# Designing a nanobody against UPF0102 protein A2717_00100

The target was UPF0102 protein A2717_00100 from Candidatus Doudnabacteria, possibly just one domain of it. Its binding site combined a strand near the C-terminus with neighboring helices and loops. Every structure and binding effect described here was predicted by computer, not measured.

Target sequence: MNLGEQGERLVEQYYKQRGYKLLERNYIFPHGKQMGEIDLIFIKDQELVFVEVKARSSNQFGTPFEAVDFSKQRKLVKTAKLYLKTKPQFVDYNYRIDVAAVDIDNSENPVIILENAIEDLD

Starting nanobody: EVQLVESGGGLVEAGGSLRLSCVASGLTFSLAAMAWFRQVPGQEREFVSHITSITVSTYYADSVKGRFTISRDNAKNAMYLQMNELKPDDTAVYYCAAQQIRPVESTYYRMDYFWGQGTQVTVSS

In silico complex, binder last:
């Protein structure tokens, strides 16, 4: 298992321990040449949680996250919305998009979560 | 309590310039990512520009690249948008926005979003 897969499995464990159920790994939107990807999709209590998994930031002065680029966020929001639109069983579900920052060499706290890291601001 | 207050809007002829300001209080400004959005009545809010807190990287919507410049002054808790070569299509209410990461527990953070009340920019042809 490569380092990216190890990180994703650590994130899966983090969410599963908190009662989330995994729905998808590495979802790729199936339409056209314009591809959207979602690293992990979870479900709990009629809410879908889309998770972008990234290496932990080297931000020394505040947070384990650098502020997320608004222009890049829009593609992930679009992909998440299309997932919901194509799955009628989730028509009444809420969703959110989280970012998980992973440091596989940090045995004590390998996963840090930023809840609601990406919001549909339109 | 977080407050974002925009100023600097107004009426300007096409080809002209305006400088918008956003003064923030109630947050640690040097750690907040800041952005400008705009909205025309009856339309969705549109991203204009974004400036990060730590790396101070700047980002622009394609429609404004080369004409608008975002900047920040952490000593004044202020963000600016210099708008040059204004076009009638730039007419909108411009909103200041901030993202602040809030710790909830040891390995868990939440993103909070804040908005100003907006300042009107009107570009006459």

Numbering is sequential along each chain, with no antibody scheme. Mutated residues always belong to the binder, and their contact partners to the target. Each step was applied to, and compared with, the best design so far, called the working design.

## Step 1: Ile101→Pro and Tyr113→Arg

In CDR3, Ile101 touched the target's Thr63 and Leu114, while Tyr113 lay against Glu119 and hydrogen-bonded to the backbone of Asn116 and Ala117. With these mutations, the binder was predicted to bind better.

Pro101 kept only Leu114. Arg113 preserved the tyrosine's contacts and added a salt bridge to Glu119, a plausible source of the gain. Both mutations were carried forward.

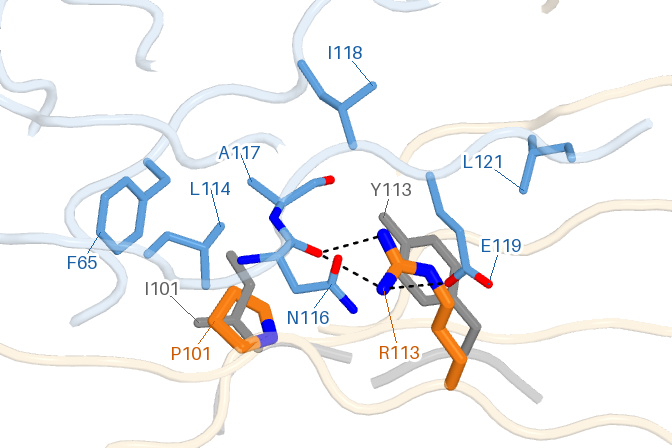
Tyr113→Arg and Ile101→Pro near target Leu114, Asn116, Ala117 and Glu119, with old side chains gray, new ones orange and target residues blue. Throughout, dashed lines are the polar contacts of just the one model drawn; the description keeps to bonds found in a majority of the models.

## Step 2: Leu31→Glu, Thr107→Val and Tyr109→Val

Leu31 in CDR1 touched the target's Phe61. In CDR3, Thr107 hydrogen-bonded to Tyr14, and Tyr109 covered Pro64, Phe65, Ile112 and Leu114; both paired with the target strand through their backbones. Our model estimated that the mutations greatly diminished binding.

No reliable complex emerged. Losing a hydroxyl and a ring, while placing charge beside Phe61, could each have hurt. The mutations were discarded.

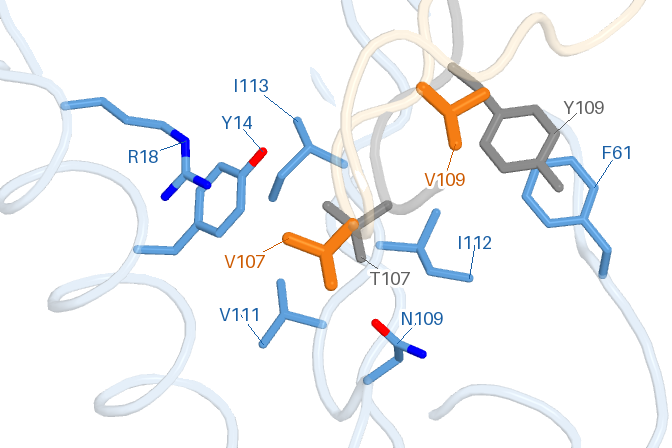
Tyr109→Val and Thr107→Val near target Tyr14, Phe61, Ile112 and Ile113.

## Step 3: Tyr108→Lys and Met111→Asn

In CDR3, Tyr108 rested on the target's Tyr14, Ile113 and Glu115, hydrogen-bonding to the last. Met111 touched Leu114 and Ala117 and paired with Glu115's backbone. This variant was predicted to be a far worse binder than the working design.

Lys108 formed a salt bridge with Glu115 but lost Tyr14, and Asn111 added a hydrogen bond to Ala117's backbone. The polar gains apparently could not replace hydrophobic packing, and neither mutation was kept.

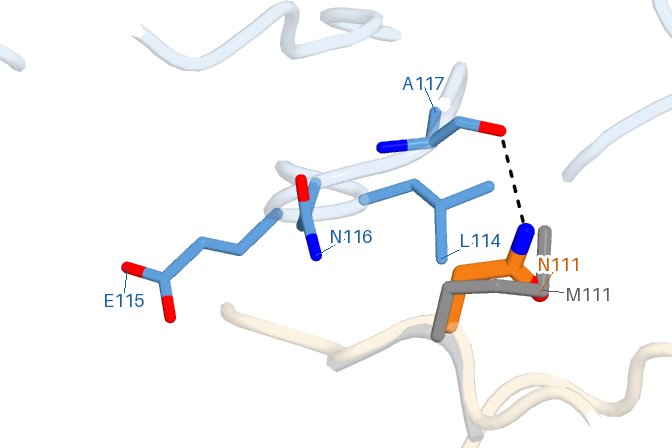
Met111→Asn beside target Leu114, Glu115 and Ala117.

## Step 4: Thr52→Tyr and Arg113→Met

Thr52 in CDR2 only grazed the target's Ala67, while Arg113 held its salt bridge and hydrogen bonds. Given both mutations, the binder was expected to bind better.

The pose shifted. Tyr52 lay against Glu66 and hydrogen-bonded to the backbone of Glu66 and Val68. Met113 gave up the polar bonds but touched Phe70 as well as Glu119, and the binder's framework Glu44 gained a salt bridge to target Arg74. These additions probably outweighed the losses, and both mutations were retained.

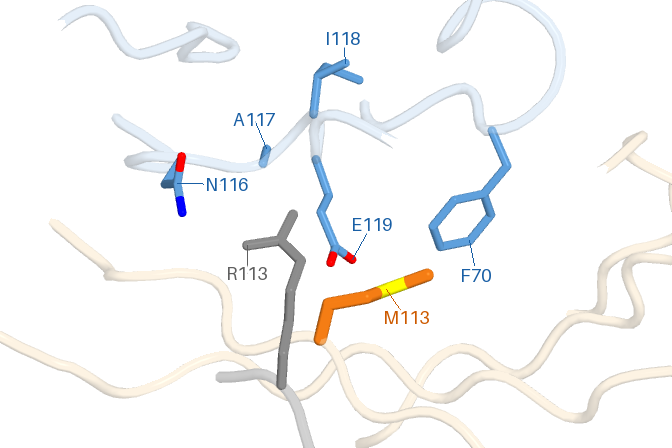
Arg113→Met near target Phe70, Ala117 and Glu119.

## Step 5: Leu31→Ser and Tyr52→Thr

Leu31 now had no consistent partner, whereas Tyr52 held the target's Glu66 and Val68. Our model estimated that this pair sharply reduced binding.

Ser31 brushed Thr63. Thr52 hydrogen-bonded to Glu66 but lost the bonds to the target backbone, and the pose moved, breaking the salt bridge to Arg74. Threonine may have been too short to maintain the arrangement. The pair was dropped.

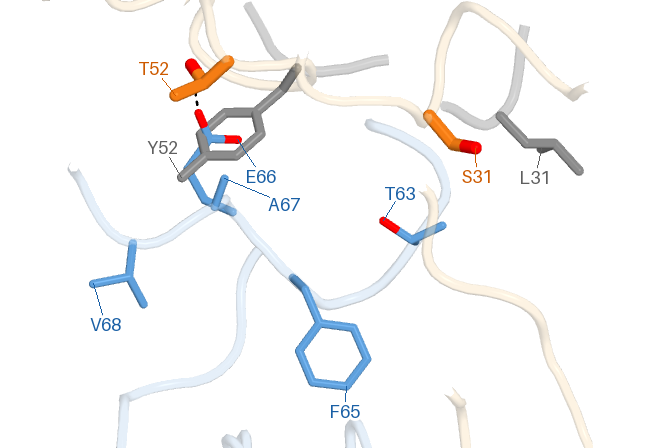
Tyr52→Thr and Leu31→Ser near target Thr63, Glu66 and Val68.

## Step 6: Val56→Gly, Ser57→Asn and Ser106→Pro

None of these residues, two in CDR2 and one in CDR3, consistently touched the target. The variant was computed to be a better binder than the working design.

Gly56 and Asn57 also lacked stable contacts, Pro106 skimmed the target's Tyr14, and the binder's Thr107 gained contact with target Ile112. Such small differences hardly explain the result, though glycine and proline may have favored suitable loop shapes. All three were carried forward.

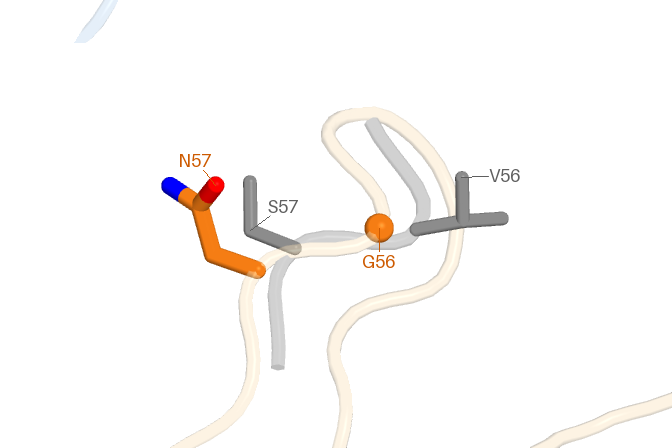
Ser57→Asn and Val56→Gly, with no target residue near enough to draw.

## Step 7: Tyr109→Phe and Arg110→Lys

Tyr109 lay against the target's Phe65, Ile112 and Leu114, and its CDR3 neighbor Arg110 formed a salt bridge with Glu115. With these substitutions, the binder was predicted to bind far worse.

Phe109 preserved the tyrosine's contacts, but Lys110 touched Glu115 without a salt bridge. Arginine's broad guanidinium group may have suited this carboxylate better, although a role for the missing hydroxyl could not be excluded. Neither was kept.

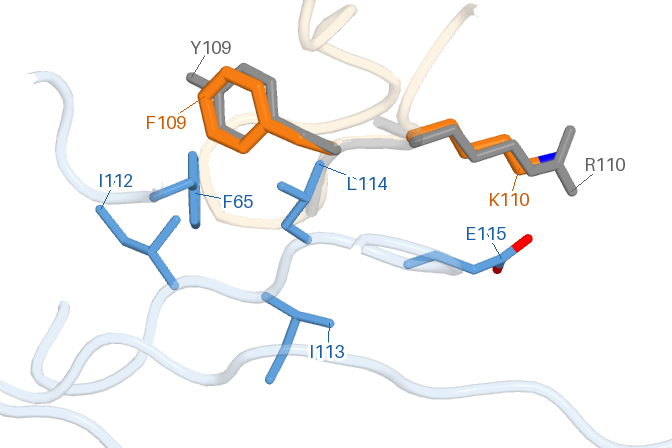
Tyr109→Phe and Arg110→Lys near target Phe65, Ile112, Leu114 and Glu115.

## Step 8: Ala33→Ile and Tyr52→Gln

Ala33 in CDR1 lightly touched the target's Phe70, and Tyr52 bonded to the backbone of Glu66 and Val68. Our model estimated that the mutations left binding about the same.

Ile33 only brushed Phe65 and Phe70. Gln52 stayed against Glu66 and hydrogen-bonded to Phe65's backbone, suggesting that another long, neutral side chain could serve here. The working design stayed unchanged.

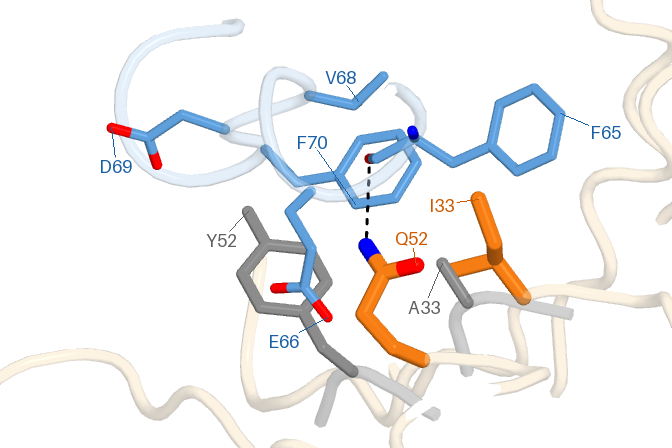
Tyr52→Gln and Ala33→Ile near target Phe65, Glu66, Val68 and Phe70.

## Step 9: Tyr52→Lys and Arg110→Asn

Tyr52 engaged the target backbone at Glu66 and Val68, and Arg110 paired with Glu115. The variant was predicted to be a much poorer binder than the working design.

Lys52 touched Glu66 without a hydrogen bond or salt bridge, and the short, neutral Asn110 hardly reached Glu115. Losing both polar anchors was the likely cause, and the variant was set aside.

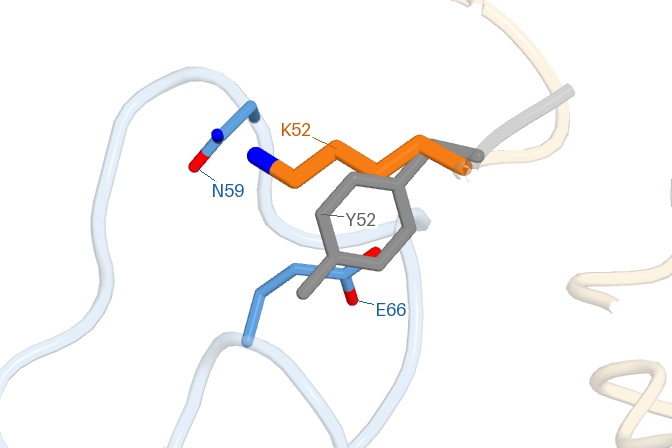
Tyr52→Lys near target Asn59 and Glu66, with the old binder laid onto the new pose.

## Step 10: His50→Val and Tyr108→Asn

His50 in CDR2 rested against the target's Asp69 and Phe70, and Tyr108 against Tyr14, Ile113 and Glu115. With both replaced, the binder was expected to bind far worse.

The model could not place it confidently. Exchanging two rings for smaller groups may have left gaps at separate patches. Both mutations were rejected.

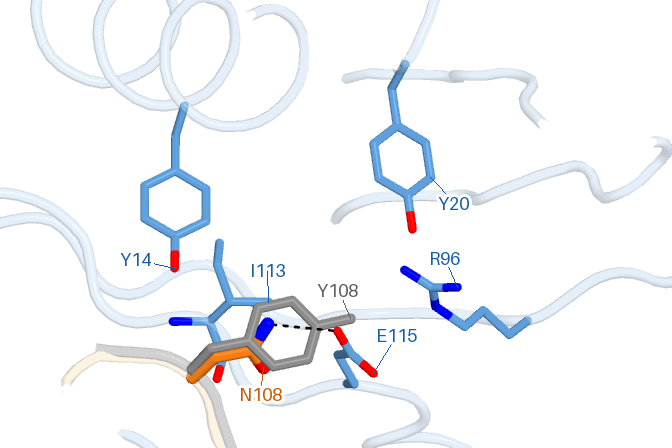
Tyr108→Asn near target Tyr14, Ile113 and Glu115.

## Step 11: Ser53→Arg and Tyr108→Gly

Ser53 in CDR2 hydrogen-bonded through its backbone to the target's Glu66, while Tyr108 spanned Tyr14, Ile113 and Glu115. Our model estimated that these mutations severely weakened binding.

Again the pose was uncertain. Glycine offered nothing in place of the ring, and the bulky arginine may have crowded CDR2. Neither was adopted.

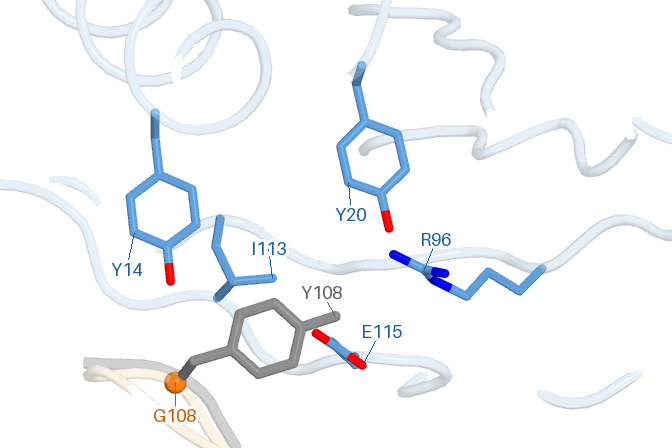
Tyr108→Gly near target Tyr14, Ile113 and Glu115.

## Step 12: Pro101→Ala and Arg110→Ile

Pro101 now touched the target's Phe65, and Arg110 retained its salt bridge to Glu115. This variant was computed to be a far worse binder than the working design.

Ala101 lost Phe65 and merely grazed Leu114. Ile110 touched Glu115 but could not complement its charge, again suggesting that the salt bridge mattered. The pair was discarded.

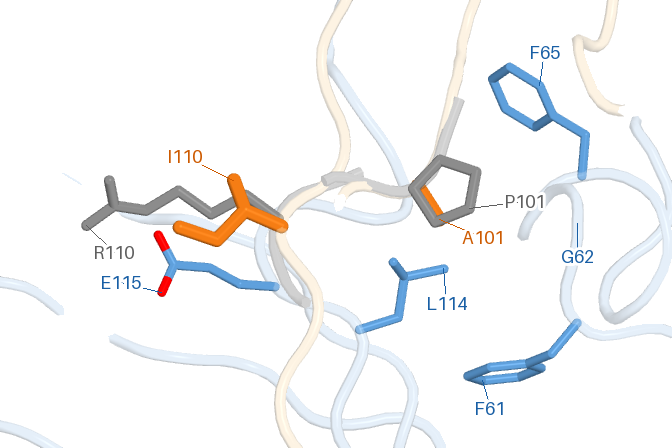
Arg110→Ile and Pro101→Ala near target Phe65, Leu114 and Glu115.

## Step 13: Leu31→Tyr and Tyr109→Val

Leu31 was back against the target's Phe61, and Tyr109 covered Phe65, Ile112 and Leu114. Given these mutations, the binder was predicted to bind much worse.

Tyr31 found no lasting partner. Val109 kept the backbone pairing and Leu114 but lost Phe65 and Ile112, so it was probably too small for this hydrophobic patch. Neither was retained.

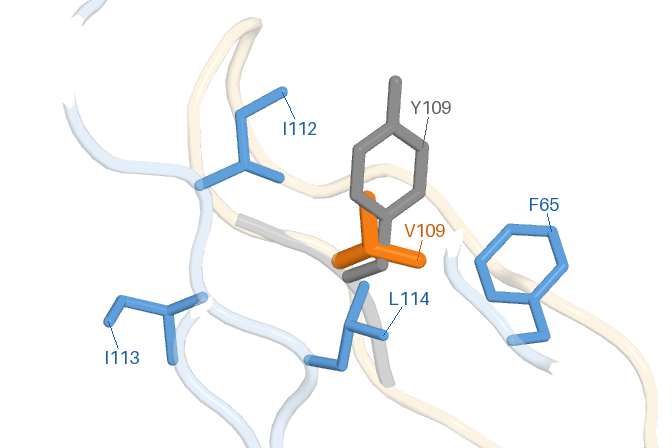
Tyr109→Val beside target Phe65, Ile112 and Leu114.

## Step 14: Tyr52→Arg and Tyr109→Arg

Tyr52 held the target's Glu66 and Val68, while Tyr109 occupied the patch around Leu114. Our model estimated that the two arginines greatly diminished binding.

No dependable pose was found. A charge at position 109 probably suited its nonpolar surroundings poorly, though Arg52 may also have contributed. Both were dropped.

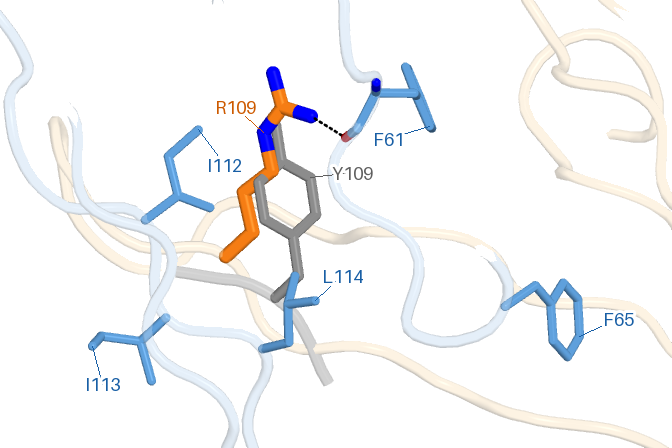
Tyr109→Arg near target Phe65, Ile112 and Leu114.

## Step 15: Ile54→Val, Gln99→Asp and Thr107→Val

Ile54 in CDR2 contacted the target's Gln60, Gly62, Thr63 and Glu66. In CDR3, Gln99 touched Phe70 and hydrogen-bonded to Ala117's backbone, and Thr107 hydrogen-bonded to Tyr14. The variant was predicted to be a far weaker binder than the working design.

Its placement was unreliable. Shortening Ile54, bringing charge beside Phe70 and removing Thr107's hydroxyl were all plausible causes. None was kept.

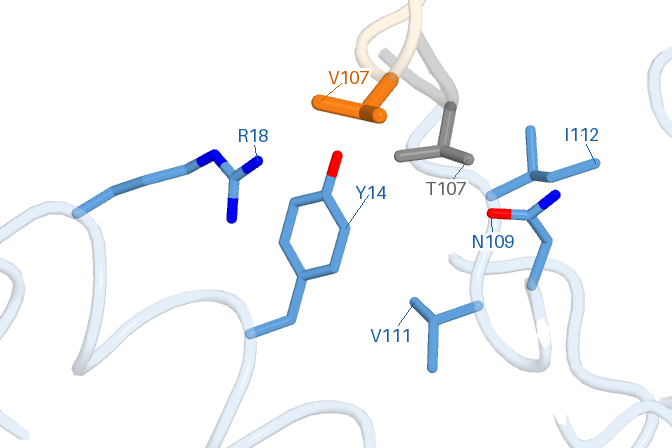
Thr107→Val near target Tyr14, Asn109 and Ile112, with the variant laid onto the earlier design's pose.

## The final design

The design from step 6 was the best overall, with a confidently modelled interface and far better predicted binding than the start. Its net mutations were Thr52→Tyr, Val56→Gly, Ser57→Asn, Ile101→Pro, Ser106→Pro and Tyr113→Met.

Final nanobody: EVQLVESGGGLVEAGGSLRLSCVASGLTFSLAAMAWFRQVPGQEREFVSHIYSITGNTYYADSVKGRFTISRDNAKNAMYLQMNELKPDDTAVYYCAAQQPRPVEPTYYRMDMFWGQGTQVTVSS

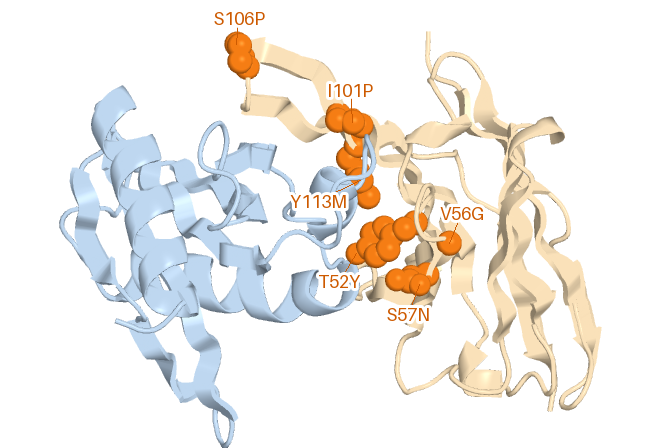
The final complex, with the target pale blue, the binder pale orange and side chains differing from the start as orange spheres.

## What this target wants from a binder

Because mutations came in groups, individual preferences remain inferences. The predictions favored a CDR3 paired with the backbone of target Ile113 and Glu115. Along it, they favored Thr107's hydroxyl and Tyr108's ring at target Tyr14, an aromatic Tyr109 over the Phe65, Ile112 and Leu114 patch, Arg110 opposite Glu115, and a nonpolar Met111 against Leu114.

In CDR2, they favored a long, neutral residue at position 52, tyrosine or possibly glutamine, bonding to the target backbone around Glu66. The binder's Phe37, Phe47, His50, Gln99 and Met113 surrounded target Phe70, completing the core of the interface.

The predictions argued against shrinking the tyrosines at 108 and 109, replacing Arg110 even with lysine, or introducing positive charge at 52 or 108 merely because a target glutamate was nearby.